User: The target is the Swiss Army Knife 2H phosphoesterase domain-containing protein from the Vibrio harveyi group.

Target sequence: MQTELLKDKLGNEYLAVIVPECLIRETLNSFYAHVGESEFSQMTQRQQIRDRGHYHLTALISPEFHLLKEEQQSSLVNQAVDLQILGLGRVIKDEQRCYYAVASSAAIAHLRESLGLPVKDLHITLGFTQYDIHGVDKGITTLIKGVSNA

Starting minibinder: SERRWKKKDILRILENGLGGVEDKEYVKEVIEKAEEVMKERGEEDVDETEWTQEEVMEIFKQVFSEVQ

Expert: Every structure and binding effect here is a computed prediction, and none is an experimental finding.

User: What does F60M do to the binder?

Expert: It brings a large predicted loss. Phe60, in the third helix, rests against the target's Pro63 and Leu67, while methionine reaches only Leu67. The binder's Gln53 also loses touch with target Leu68, though its Asp23 gains contact with target Tyr131. A broad, rigid ring probably covers this hydrophobic patch better than a flexible chain. The starting design remains the incumbent.

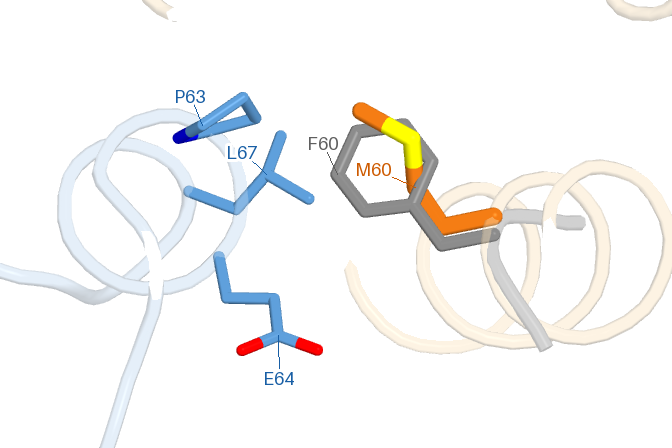
F60M is shown with the old side chain in gray, the new one in orange, and target Pro63, Glu64 and Leu67 in blue. In every panel, a dashed line is a polar contact in that particular model; the discussion ignores those that don't recur across predictions.

User: What about Q53L together with F60L?

Expert: The predicted loss is large, and the mutant is dropped. In the incumbent, Gln53 of the third helix lies against target Leu67 and Leu68 and hydrogen-bonds to target Gln72. Leucine cannot make that bond, nor supply a ring at position 60. The mutant cannot be placed reliably on the target, so its contacts are unknown and neither substitution can be singled out.

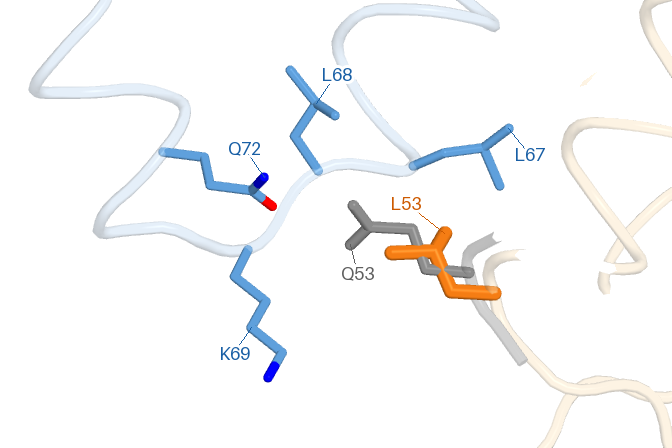
Q53L is shown with target Leu67, Leu68, Lys69 and Gln72.

User: How does G20A fare?

Expert: This is a predicted gain, and the mutant becomes the incumbent. Gly20, in the loop after the first helix, only grazes the target's Asp8, Lys9 and Leu10, whereas alanine sits snugly against them. Its methyl group plausibly fills a small gap and may stiffen the loop. The binder's terminal Gln68 also picks up a hydrogen bond to target Asp137.

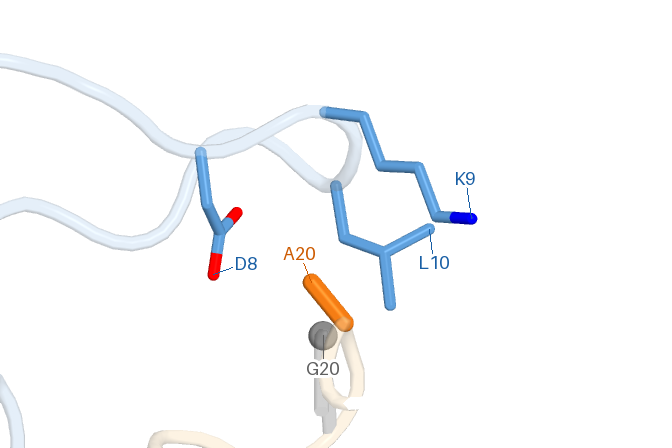
G20A is shown beside target Asp8, Lys9 and Leu10.

User: And D23N combined with Y26F?

Expert: The pair gives a predicted loss and is not kept. The binder's loop residue Asp23 forms a salt bridge with target Lys93 and touches Tyr131, but neutral asparagine holds no lasting contact. In the second helix, Phe26 lies against target His134 and Gly135 just as tyrosine does. The missing salt bridge is a plausible cause, although the tyrosine hydroxyl disappears at the same time and may matter too.

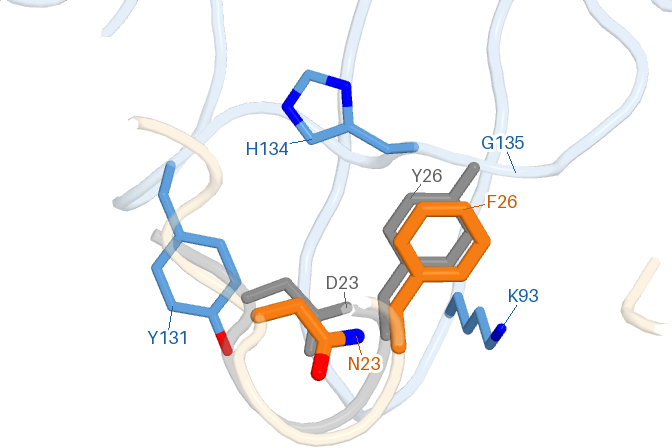
Y26F and D23N are shown with target Lys93, Tyr131, His134 and Gly135.

User: What happens with Y26L?

Expert: A large loss is predicted, so Tyr26 stays. Leucine still meets target His134 but no longer reaches Gly135, and the bond from binder Gln68 to target Asp137 goes. Glycine leaves its backbone exposed, a surface that a flat ring can probably cover better than a short, branched chain.

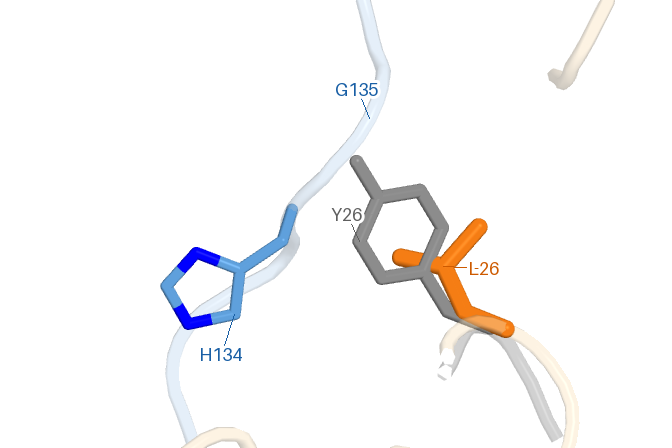
Y26L is shown next to target His134 and Gly135.

User: What comes of I13L?

Expert: It yields a predicted gain and is carried forward. In the first helix, Ile13 touches target Pro63, while leucine settles against His66 and Leu67 instead. The two side chains are equal in size, so shape is the likely difference: leucine branches farther from the backbone, which may suit this face of the target helix. It also tends to favor helices more than isoleucine does.

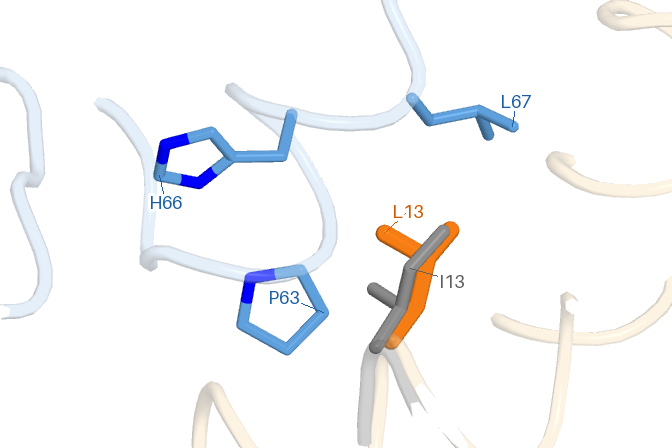
I13L is shown with target Pro63, His66 and Leu67.

User: How about M57Y?

Expert: The result is a large predicted loss. Met57, in the third helix, contacts the target's Leu67, Leu68 and Leu117. Tyrosine keeps these, adds Glu64 and Leu115, and hydrogen-bonds to the Glu64 backbone. However, binder Gln53 loses the hydrogen bonds it makes in the incumbent, to target Gln72 and the backbone of Lys69. The bulky ring may dislodge its neighbor at a cost the extra contacts cannot repay, and methionine stays.

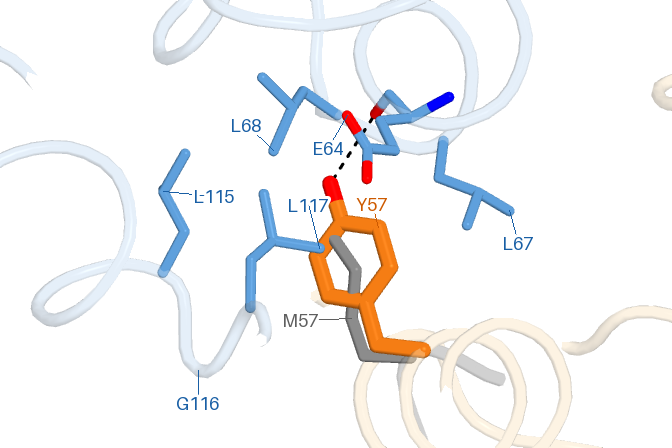
M57Y is shown among target Glu64, Leu67, Leu68, Leu115, Gly116 and Leu117.

User: What do R12D and M57I do together?

Expert: They produce a predicted gain, and both enter the incumbent. Position 12, in the binder's first helix, has no persistent contact with the target as either arginine or aspartate. Ile57 keeps target Leu67 and Leu117 but gives up Leu68, so the contacts offer no clear explanation. A compact side chain may fit better among the leucines, or the charge reversal may help indirectly, and the two cannot be separated.

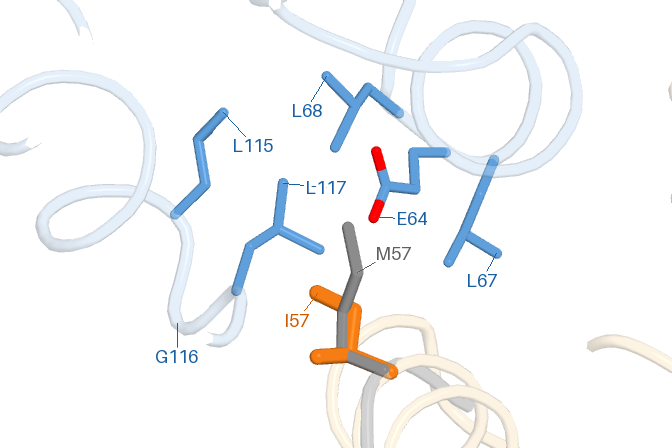
M57I is shown among target Glu64, Leu67, Leu68, Leu115, Gly116 and Leu117.

User: What is the effect of Q53E?

Expert: It comes out as a predicted loss, leaving Gln53 in place. Glutamate still lies against target Leu67 and Leu68, but the hydrogen bonds to Gln72 and the Lys69 backbone vanish, and a regained bond from binder Gln68 to target Asp137 does not compensate. Glutamine's amide both donates and accepts hydrogen bonds, while a carboxylate only accepts, which may explain the poorer fit.

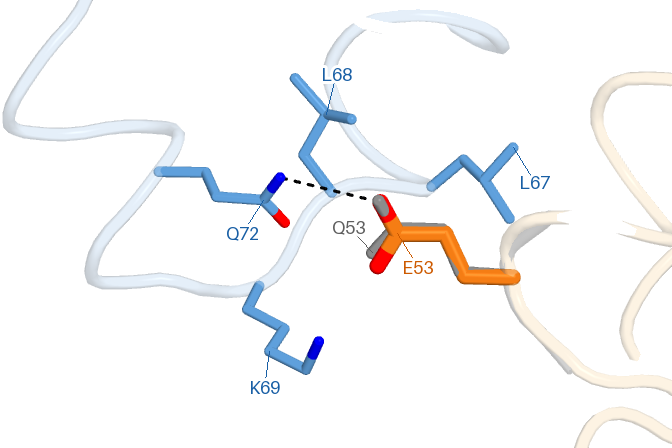
Q53E is shown with target Leu67, Leu68, Lys69 and Gln72.

User: And N16K?

Expert: Predicted binding is essentially unchanged, and the incumbent stands. This first-helix residue hydrogen-bonds to target Asn12 through its backbone, which lysine does as well as asparagine. That is probably why the side chain matters little.

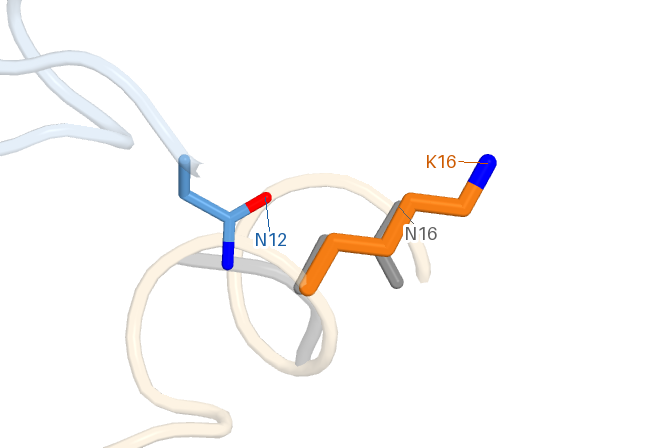
N16K is shown beside target Asn12.

User: What does Q68A do?

Expert: There is no appreciable predicted gain or loss, and it is not adopted. The binder's last residue only brushes target Gly135, whether glutamine or alanine. Its bond to target Asp137 comes and goes between mutants, which suggests a mobile end that contributes little.

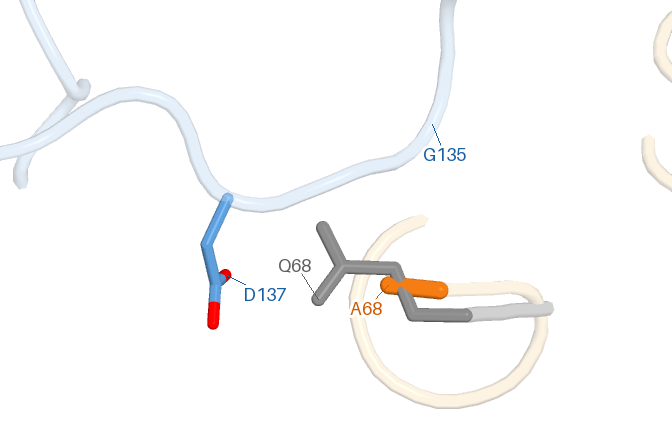
Q68A is shown with target Gly135 and Asp137.

User: How does Y26Q turn out?

Expert: The mutant suffers a large predicted loss and is set aside. Glutamine hydrogen-bonds to the backbone of target His134, but gives up the ring's close fit against His134 and Gly135. Binder Leu18 also comes to touch target Pro63. The new polar bond appears to be a poor trade for the surface that tyrosine covers.

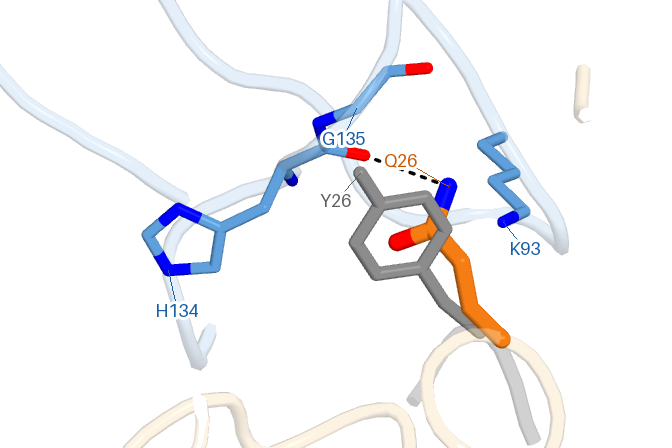
Y26Q is shown with target Lys93, His134 and Gly135.

User: What about L13Y with Q53H?

Expert: Together they cause a large predicted loss, so neither is kept. In the incumbent, Leu13 meets target His66 and Leu67, and Gln53 bonds to the target's Gln72 and Lys69 backbone. The mutant has no dependable modelled position on the target. Tyrosine might crowd the helix, or histidine might miss glutamine's partners, but both are conjectures.

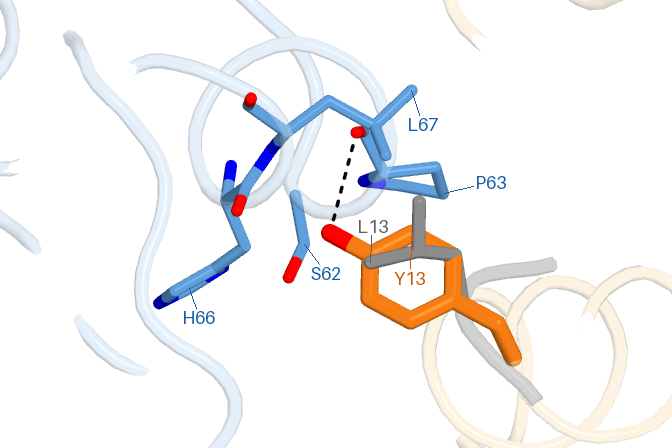
L13Y is shown near target Ser62, Pro63, His66 and Leu67.

User: What happens with Y26E?

Expert: This is a large predicted loss, and tyrosine is retained. Glutamate forms a salt bridge with target Lys93, touches His134 and hydrogen-bonds to its backbone, while binder Leu18 again meets target Pro63. Yet the contact with target Gly135 is gone, as it is with leucine and glutamine. That shared absence suggests that a ring spanning His134 and Gly135 is worth more than added polar bonds.

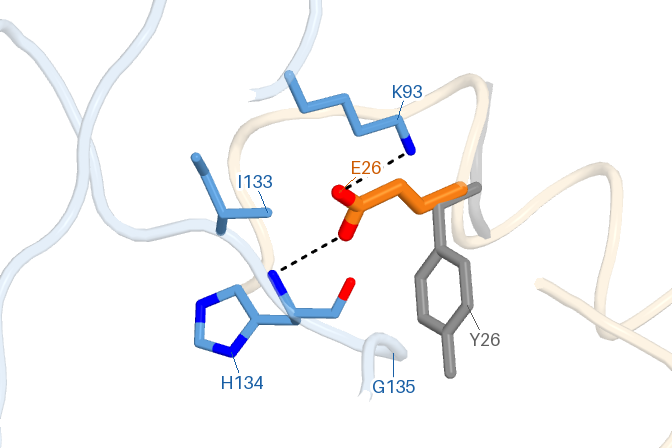
Y26E is shown with target Lys93, Ile133, His134 and Gly135.

User: How does E22Q compare?

Expert: It is about level with the incumbent in predicted binding, so Glu22 stays. In this binder loop, glutamine keeps the contact with target Tyr131 but loses the salt bridge to Lys9, while binder Gln68 regains its bond to target Asp137. The bridge seems dispensable, perhaps because water competes for charges on the surface.

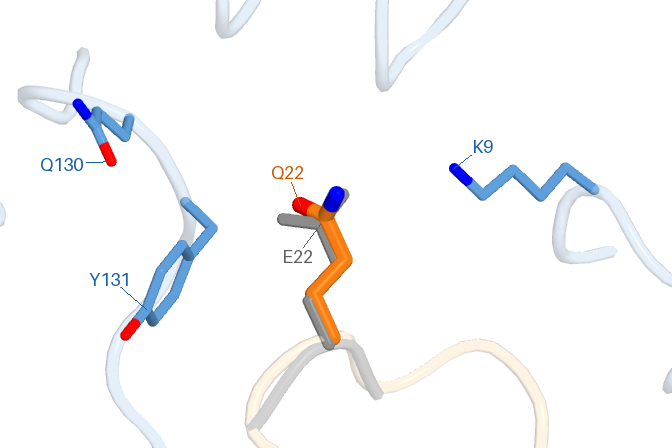
E22Q is shown beside target Lys9, Gln130 and Tyr131.

User: And Q68N?

Expert: The prediction shows no real change, and the incumbent holds. Glutamine skims target Gly135, and the shorter asparagine skims Gly135 and Val136. As with alanine, such light contact at the binder's tip seems to count for little.

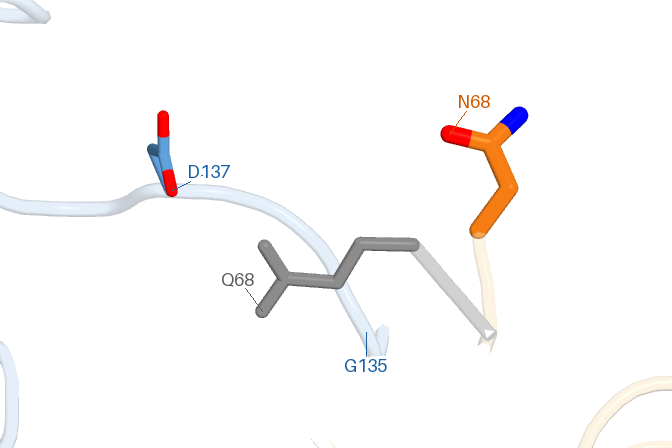
Q68N is shown with target Gly135 and Asp137.

User: What comes of D12E?

Expert: The predicted effect is neutral, and Asp12 remains. Neither acid engages the target consistently, although the bond from binder Gln68 to target Asp137 reappears. Since both carry a negative charge, this mutant cannot show whether the earlier charge reversal helps.

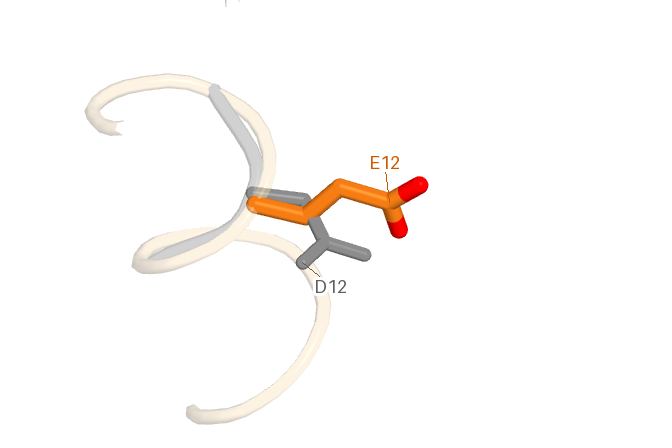
D12E is shown with no target residue close enough to be drawn.

User: What does Q53R do?

Expert: Arginine brings a predicted loss and is not taken up. It touches target Leu67 and Lys69 and hydrogen-bonds to the Leu67 backbone, but loses glutamine's hydrogen bonds and its contact with Leu68. Its positive charge sits close to that of Lys69, and binder Ile57 slips off target Leu67. Repulsion may contribute, but since glutamate also fares worse, the broader lesson is probably that this site suits a neutral amide.

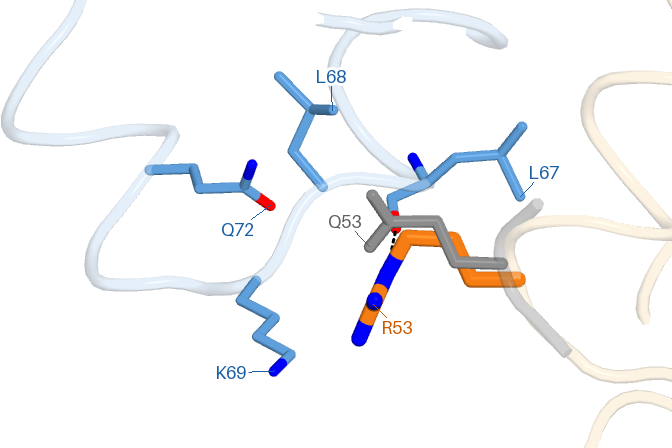
Q53R is shown with target Leu67, Leu68, Lys69 and Gln72.

User: How about V21H with Y26M?

Expert: The outcome is a large predicted loss, and the incumbent is kept. The binder's loop residue Val21 and its Tyr26 both lean on target His134, so this mutant alters that contact twice over. Its placement is too uncertain to read new contacts. Losing the ring fits the other results at position 26, but the histidine may also be responsible.

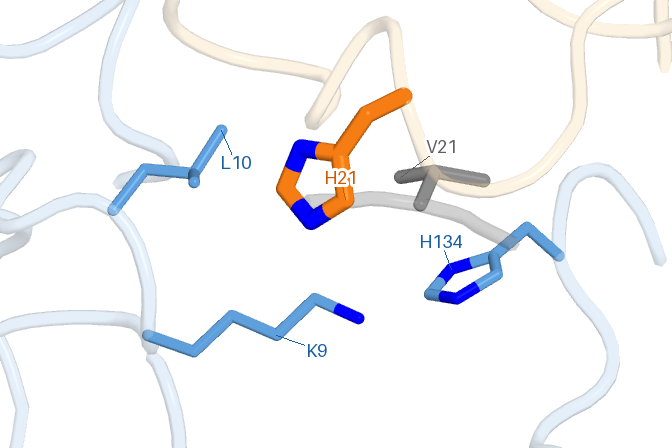
V21H is shown with target Lys9, Leu10 and His134, with the mutant laid onto the earlier design's pose.

User: Which design is best overall, and what does this target want from a binder?

Expert: The best carries R12D, I13L, G20A and M57I. It shows a large predicted gain over the start, and its interface is modelled with confidence.

Final sequence: SERRWKKKDILDLLENGLGAVEDKEYVKEVIEKAEEVMKERGEEDVDETEWTQEEVIEIFKQVFSEVQ

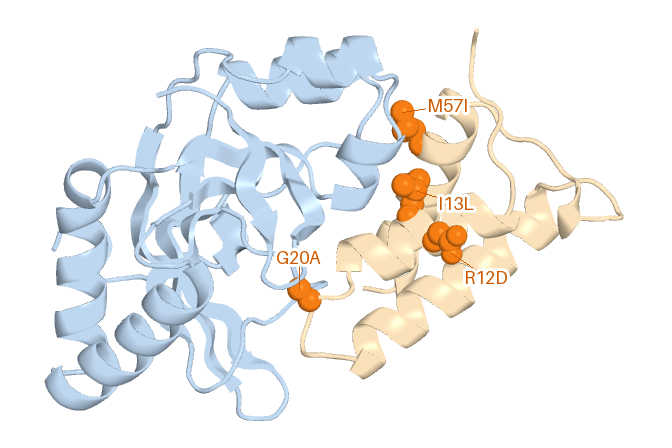
The final complex is shown with the target in pale blue, the binder in pale orange, and the side chains that differ from the start as orange spheres.

The predictions favor hydrophobic coverage of the target around Pro63, Leu67 and Leu117, with leucine at binder position 13, an aromatic ring at 60 and an aliphatic side chain at 57. Isoleucine serves at 57, though its gain is seen only alongside Asp12. Binder Trp5, Leu14, Val56, Lys61 and Phe64 complete this surface but are never varied. At its edge, position 53 favors glutamine, bonding to target Gln72 and the Lys69 backbone.

Elsewhere, the predictions favor alanine at binder position 20 against target Asp8, Lys9 and Leu10, and tyrosine at 26 across target His134 and Gly135. Binder Asp23, paired with target Lys93, looks worth keeping, although it is never changed alone. Binder positions 16, 22 and 68 tolerate the substitutions tried.

The predictions disfavor replacing the rings at 26 and 60 with nonaromatic chains, putting either charge at 53, and placing bulky tyrosine at 57. New hydrogen bonds and salt bridges are not expected to help when they cost the close fit or the bonds already present at those positions.